# Substitutions in a nanobody against a Dyadobacter EthD domain

The target was an EthD domain-containing protein from Dyadobacter, and the sequence used may represent one domain of it. The binder was a nanobody (VHH) of 119 residues.

Target sequence: MFKITVIYPRTAEDDFNIGYYIDSHTPMIKELLGPYGLVKVDVEVGIAGAAPGSEPPYELICGIYFNDLVSLQTGMDAQGPTLIADVPNFTSVIPTMQISRVE

Starting design: DVQLVESGGGLVQAGGSLRLSCAASGFTFSDSPMYWGRQAPGKGREWVSGIEADGGTTAYASSVKGRFTISRDNAKNTLYLQMNNLKPEDTALYYCAKFEFKGGFRFYWGQGTQVTVSS

In silico complex, binder last:
């Protein structure tokens, strides 16, 4: 199984719209990547950092899963640019992204 | 080779307007979503606006929504940002961007055009 991890760092100046992400952006991911063999989407909303009482370092972490790398690459080649075009609607932060094999 | 060249920046008083342009070459512009970003002095880079390939859907950061308008002319391979009611906090290096996924995440950035808003 293969995963795209998308991480939105928390910044003092950004007002991350979690509601939009859950209600609009997540359904868009499912709709656009579903035809390309999307397995699931995980959304993790930051609630705390590692130190007691600390703020989370990331506002939101999204996991996008595919059974094989070719499906992931084909789907992201076709739909990735459109999904990135939606990002300003919920954050001004440039996300950090990684492709991983899930063992 | 992807090339993105911004122009139209300058010094403007608060409340004023500027129109930025981005000349694109080295790829099929009409097939590519496009983006504007900015970087203020001493701060990280941020997204400002995005537009789909056909111009039908646009997105804006909350700090610029209602003041900035992204547009594109696919016949001229040019991306635009109309900036109205400019504020001192809009002072930044503005650059256009292109994203693609070709076996990995690839962002292309122009060199930028400086916008300075004086009070």
């Amino acid at each position: 199984m293969f995963k795209i991890t998308v991480i939105y760092p928390r910044t003092a100046e950004d007002d991350f719209n979690i509601g939009y992400y859950i209600d609009s952006h997540t359904p868009m991911i499912k709709e656009l990547l579903g035809p390309y063999g999307l397995v699931k989407v995980d959304v993790e909303v930051g609630i705390a950092g590692a130190a007691p009482g600390s703020e989370p370092p990331y506002e939101l972490i999204c996991g996008i899963y595919f059974n094989d790398l070719v499906s992931l690459q084909t789907g992201m080649d076709a739909q990735g640019p459109t999904l990135i075009a939606d990002v300003p609607n919920f954050t001004s932060v440039i996300p950090t992204m990684q492709i991983s094999r899930v063992e | 080779d992807v090339q993105l060249v911004e122009s139209g920046g300058g010094l403007v008083q608060a409340g004023g307007s500027l129109r930025l342009s981005c000349a694109a070459s080295g790829f099929t512009f009409s097939d590519s979503p496009m983006y504007w970003g900015r970087q203020a002095p001493g701060k990280g880079r941020e997204w400002v606006s995005g537009i789909e390939a056909d111009g039908g859907t646009t997105a804006y950061a909350s700090s610029v929504k209602g003041r900035f308008t992204i547009s594109r002319d696919n016949a001229k391979n040019t991306l635009y940002l109309q900036m109205n009611n400019l504020k001192p906090e809009d002072t930044a290096l503005y650059y256009c961007a292109k994203f693609e996924f070709k076996g990995g995440f690839r962002f292309y950035w122009g060199q930028g055009t400086q916008v300075t808003v004086s009070s």

All structures and binding outcomes here were predicted by computation, and none was measured. Residues are numbered sequentially along each chain, not by an antibody scheme.

The site on the target comprised helical residues between L72 and N89, strand residues including I4, M97, Q98 and I99, and loop residues including E13, S92 and I94. In the starting model, the binder's CDR3 laid F99, F101, F105 and F107 across the helical and strand surfaces. Its P33 and Y35 in CDR1 and A59 in CDR2 met the helical part, while its framework reached the loops.

## Round 1: F101Y

F101Y, in CDR3, was strongly disfavored by the calculation relative to the starting design. The phenylalanine had rested against target Q73, M76, D77 and I99, whereas the tyrosine variant could not be placed reliably. The added hydroxyl may have been hard to accommodate near the nonpolar methionine and isoleucine.

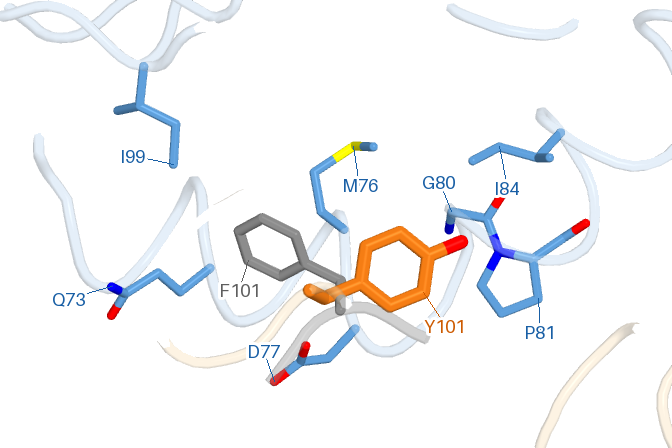
Binder F101Y with target Q73, M76, D77 and I99, showing the old side chain in gray, the new one in orange and target residues in blue. Dashes in these pictures mark polar contacts in a single prediction; some don't hold up in repeat predictions, and the text doesn't count them.

## Round 2: F105M

F105M, further along CDR3, gave a poorer predicted binder. The ring had covered target strand residues I4, M97, Q98 and I99, and with methionine the binding mode became uncertain. A flexible chain probably matched this patch less well than a broad, rigid ring.

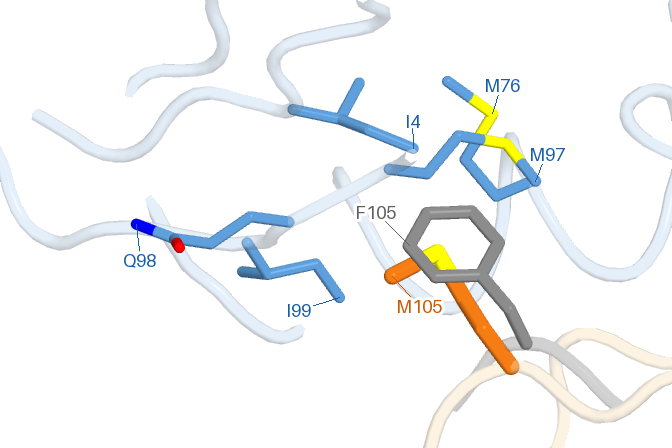
Binder F105M beside target I4, M97, Q98 and I99.

## Round 3: F99Y

The CDR3 substitution F99Y was computed to be unfavorable. Binder F99 had lain against target G80, P81 and I84, but no dependable complex emerged with tyrosine. Glycine lets a ring approach a helix backbone closely, which may have left little room for a hydroxyl.

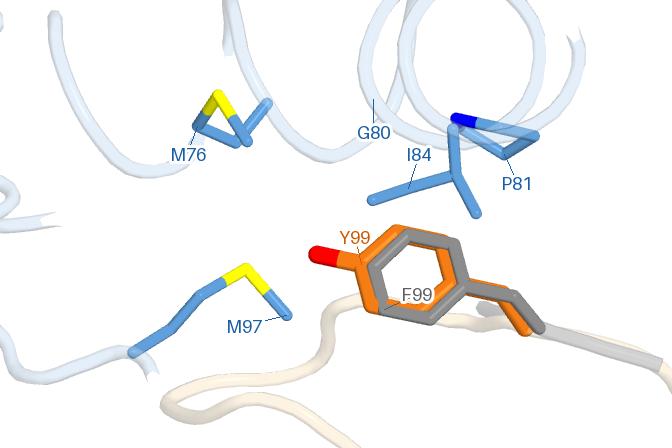
Binder F99Y with target G80, P81 and I84.

## Round 4: K102G

The calculation disfavored K102G in CDR3. The lysine had only grazed target D77, yet the variant had no well-defined placement. So slight a contact explained little, although glycine could have loosened the loop or removed a longer-range attraction to the aspartate.

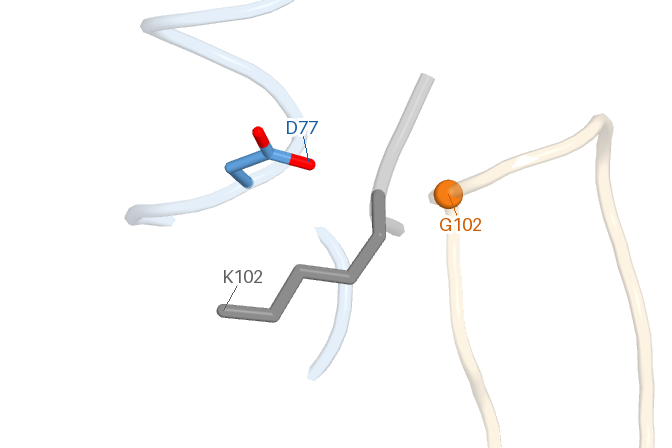
Binder K102G near target D77.

## Round 5: F107Q

With F107Q in CDR3, the nanobody was a much poorer predicted binder. The phenylalanine had bridged target I84 in a helix and M97 in a strand, and the glutamine variant did not dock convincingly. A polar amide was presumably a poor partner for these nonpolar side chains, which offer no good replacement for its hydrogen bonds to water.

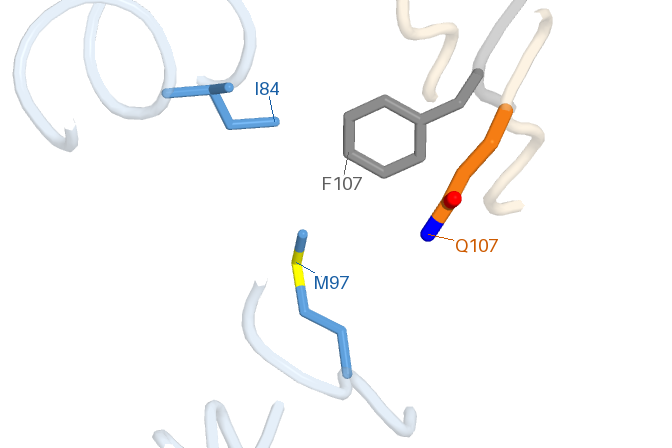
Binder F107Q with target I84 and M97.

## Round 6: P33Y

P33Y, in CDR1, was computed to be highly unfavorable. The compact proline had sat against target P81, and the modelled complex became unreliable with tyrosine. The larger ring may have crowded the helix, or the loss of proline may have altered the shape of CDR1.

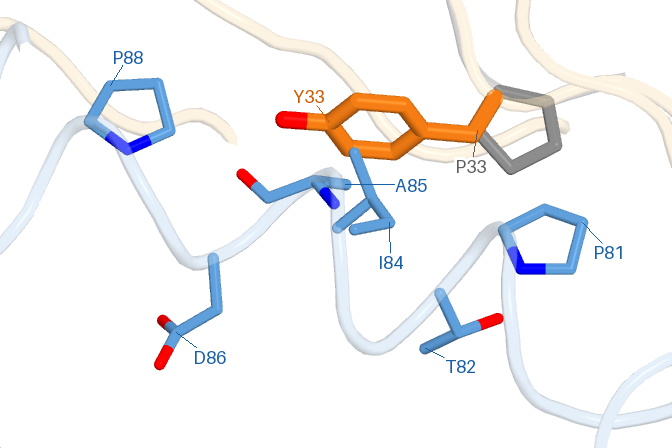
Binder P33Y, laid onto the earlier design's pose, with target P81, T82, I84 and A85.

## Round 7: E52G

E52G, in CDR2, was computed to be about neutral, so the starting design remained the current lead. The glutamate had made only glancing contact with target T82, and glycine made no consistent contact. This suggested that the acidic side chain had contributed little.

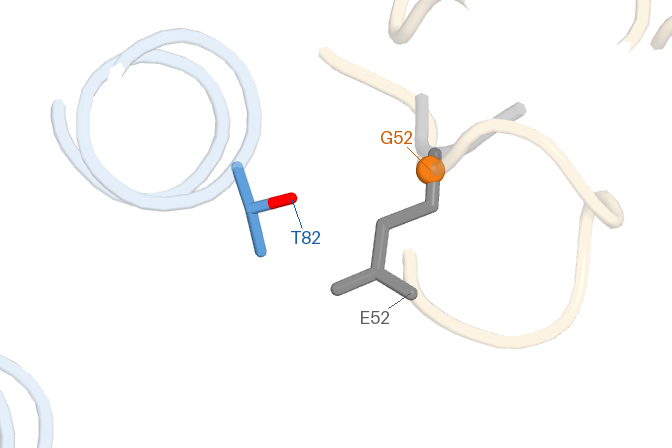
Binder E52G near target T82.

## Round 8: E52K

E52K, at the same position, was favored by the calculation, and the variant became the current lead. Where glutamate had merely brushed target T82, lysine settled against it. Its longer hydrocarbon stem may have reached the threonine more easily, though the charge reversal could also have mattered. Since removing the glutamate had changed little, the gain probably came from something lysine added.

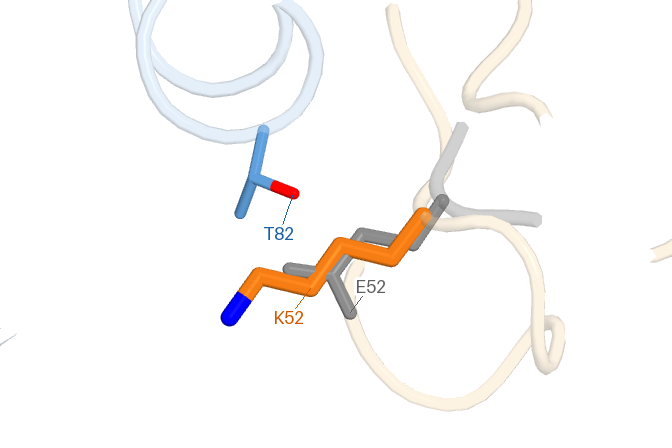
Binder E52K beside target T82.

## Round 9: Y35I

Y35I, in CDR1, produced a better predicted binder and was carried forward with E52K. The tyrosine had touched target I84 and A85 and formed a hydrogen bond to the backbone of target P81. Isoleucine gave up that bond but kept the nonpolar contacts, and binder P33 gained contact with target T82. The smaller side chain may have let CDR1 fit the helix more snugly, outweighing the lost bond.

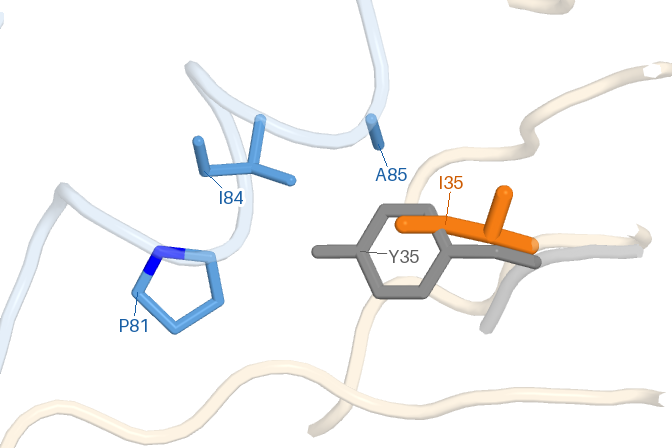
Binder Y35I with target P81, I84 and A85.

## Round 10: F105L

Against the current lead, F105L in CDR3 was computed to be strongly unfavorable. Leucine retained target I4 and M97 but lost Q98 and I99. A new contact between binder F99 and target M97 did not compensate. As with methionine, hydrophobic character alone seemed insufficient without the reach and flat face of the ring.

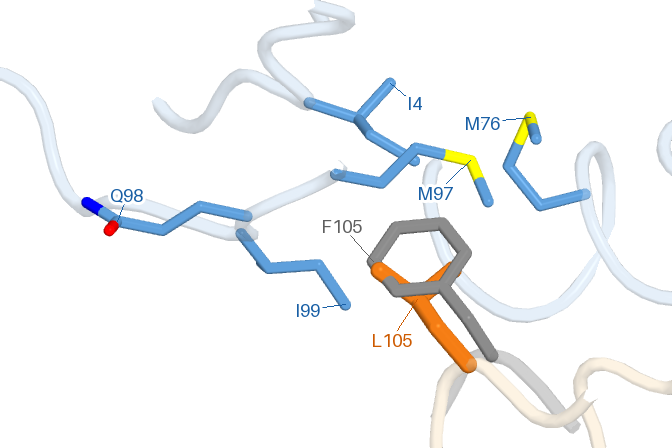
Binder F105L with target I4, M97, Q98 and I99.

## Round 11: F99M

F99M, in CDR3, was disfavored by the calculation. Methionine met target G80, P81 and I84 just as phenylalanine had, while binder F105 gained target M76 and lost Q98. Keeping the same neighbors evidently did not ensure the same fit, and the change at binder F105 hinted that the ring at 99 also helped position the loop.

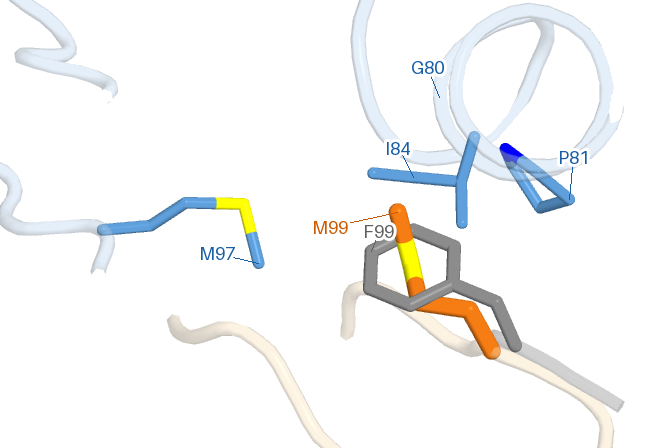
Binder F99M beside target G80, P81, I84 and M97.

## Round 12: T58H

The CDR2 substitution T58H was computed to be favorable and joined E52K and Y35I in the current lead. Threonine and histidine both lay at the rim of the interface, in marginal contact with target N89. The contacts did not explain the improvement.

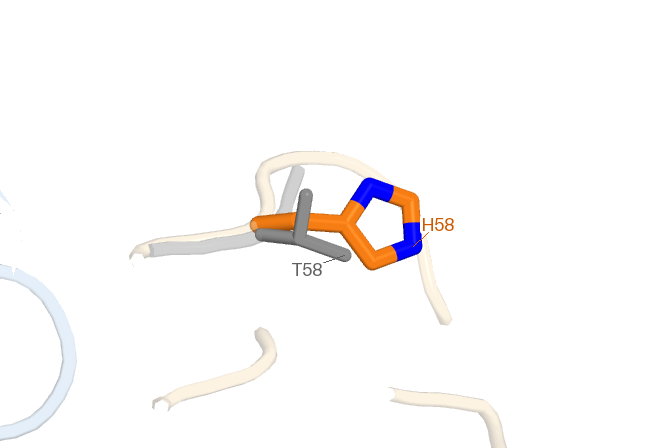
Binder T58H, with no target residue close enough to be drawn.

## Round 13: F105L

F105L, now made in the presence of binder H58, gave a much poorer predicted binder. Leucine held only target M97, giving up I4, Q98 and I99, while binder F101 picked up target I4. The agreement with round 10 strengthened the inference that leucine could not cover enough of the strand surface.

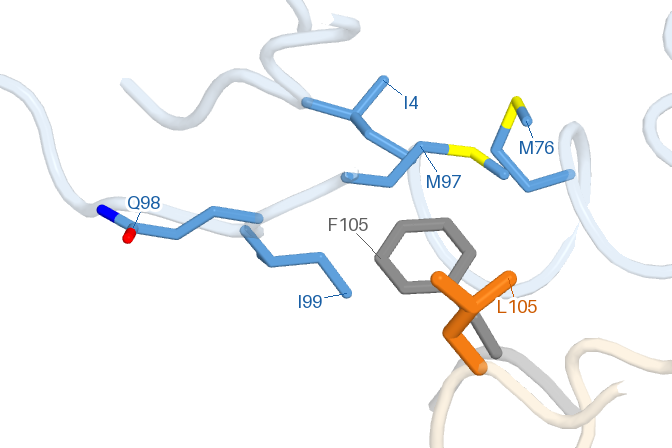
Binder F105L beside target I4, M97, Q98 and I99.

## Round 14: M34V

The calculation strongly disfavored M34V in CDR1. The methionine had scarcely reached target A85, and the valine variant had no trustworthy placement. This position usually points into a nanobody's core, so a shorter, branched residue may have disturbed the support for binder P33 and I35.

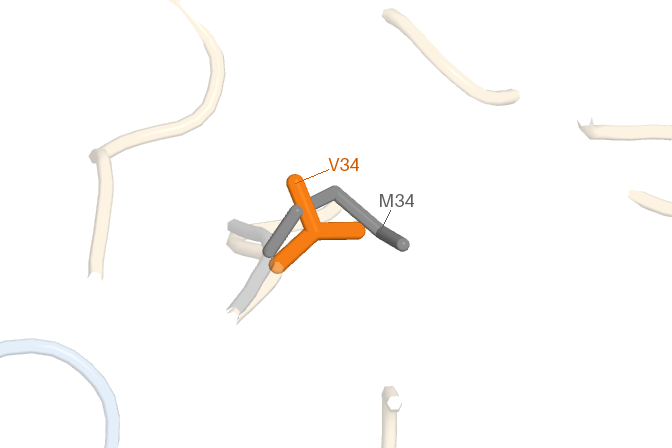
Binder M34V, laid onto the earlier design's pose, with no target residue near enough to be drawn.

## Round 15: F101Q

F101Q, in CDR3, was computed to be very unfavorable. In the current lead the ring lay among target L72, Q73, M76, D77 and I99, and with glutamine the binding geometry was unresolved. Together with the tyrosine result, this suggested a preference for a wholly nonpolar side chain, despite the polar target residues nearby.

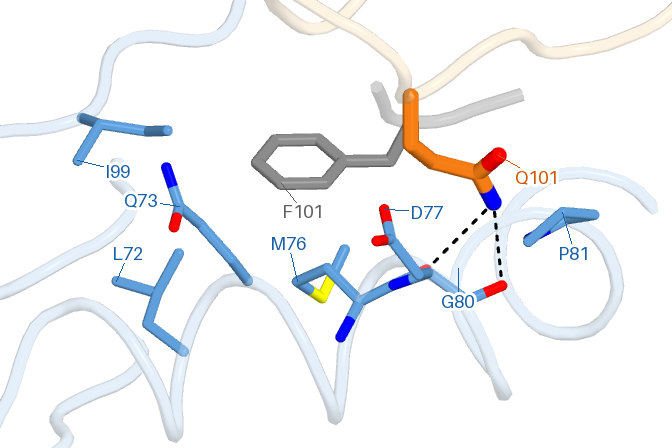
Binder F101Q with target L72, Q73, M76, D77 and I99.

## Round 16: F99Y

F99Y, repeated on the current lead, was heavily disfavored by the calculation. The ring's contacts with target G80, P81 and I84 again gave way to an uncertain complex. The substitutions adopted since round 3 had apparently made the hydroxyl no easier to accommodate.

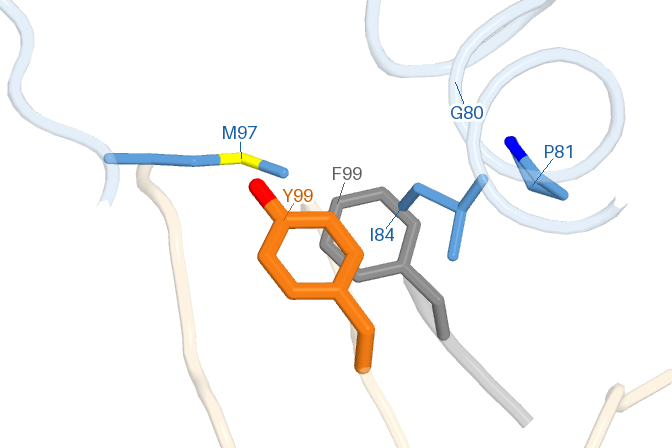
Binder F99Y beside target G80, P81, I84 and M97.

## Round 17: F99T

F99T made the nanobody a far poorer predicted binder. Threonine lost target G80 and only skimmed P81 and I84. Binder F105 meanwhile exchanged target Q98 and I99 for M76 and I84. Its ring may have slid toward the vacated space, at the expense of its hold on the strand.

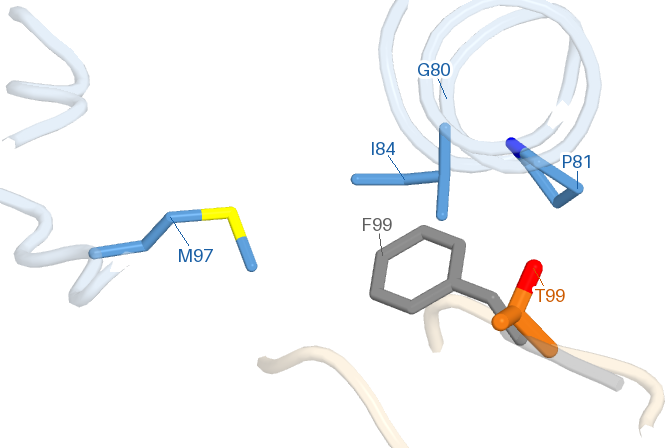
Binder F99T with target G80, P81, I84 and M97.

## Round 18: F99I

F99I was computed to be strongly unfavorable. No reliable arrangement replaced the contacts of phenylalanine with target G80, P81 and I84. Isoleucine is nonpolar but branches near the backbone, and probably could not present a comparable flat surface to the helix.

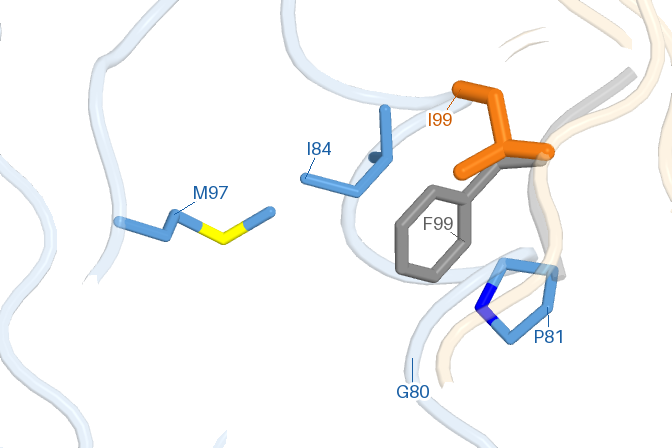
Binder F99I near target G80, P81, I84 and M97.

## Round 19: E100L

E100L, in CDR3, yielded a much poorer predicted binder. Glutamate had lightly touched target P81, and leucine found no lasting partner. Elsewhere, the backbone hydrogen bond between binder A61 and target P88 disappeared. The local contacts did not account for so large an effect, but that loss suggested a shift in how the nanobody sat.

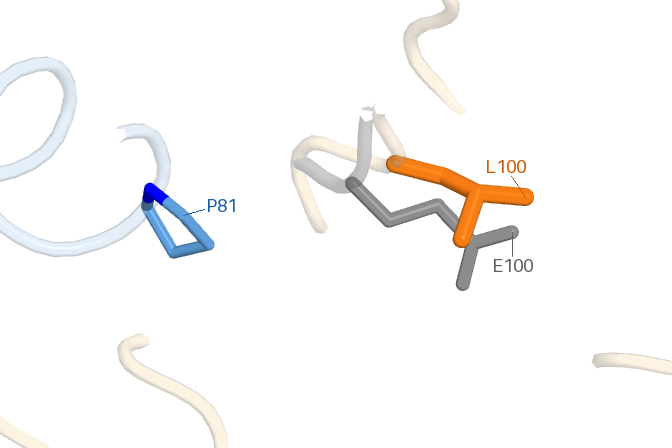
Binder E100L near target P81.

## The resulting design

The best design carried E52K, Y35I and T58H. It was a far better predicted binder than the starting design, and its interface was modelled with confidence.

Final sequence: DVQLVESGGGLVQAGGSLRLSCAASGFTFSDSPMIWGRQAPGKGREWVSGIKADGGTHAYASSVKGRFTISRDNAKNTLYLQMNNLKPEDTALYYCAKFEFKGGFRFYWGQGTQVTVSS

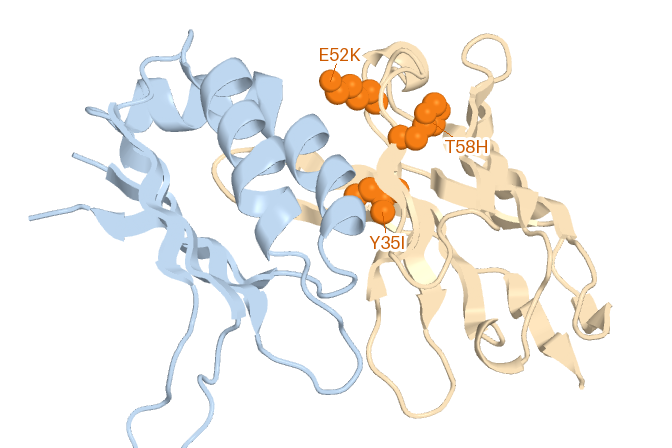
The whole final complex, with the target in pale blue, the binder in pale orange and the substituted binder side chains I35, K52 and H58 as orange spheres.

## What this target wants from a binder

The predictions favored a core of CDR3 phenylalanines. Binder F99 lay against target G80, P81 and I84, and F101 lay among target L72, Q73, M76, D77 and I99. Binder F105 covered target I4 and M97 through I99, while F107 spanned target I84 and M97. Every replacement tried at these positions was disfavored, whether it added a hydroxyl, introduced an amide or swapped the ring for an aliphatic chain, though only glutamine was tried at 107.

Around that core, the calculation preferred proline to tyrosine at binder position 33, a compact nonpolar isoleucine at 35 against target I84 and A85, and lysine at 52 against target T82. It also favored histidine at binder position 58, for no evident reason.

The rest of the modelled interface was not tested by substitution. Binder K43 formed a salt bridge with target E13, and binder E46 and the backbone of W47 formed hydrogen bonds with target S92. Binder W47 and A59 rested around target P88, while binder Y60 and A61 made backbone hydrogen bonds with target N89 and P88, respectively.

Finally, the predictions disfavored M34V, E100L and K102G, although the original binder residues hardly met the target. They favored keeping these residues, which may support their neighbors at the interface, and refining the CDR1 and CDR2 positions beside the target's helical surface.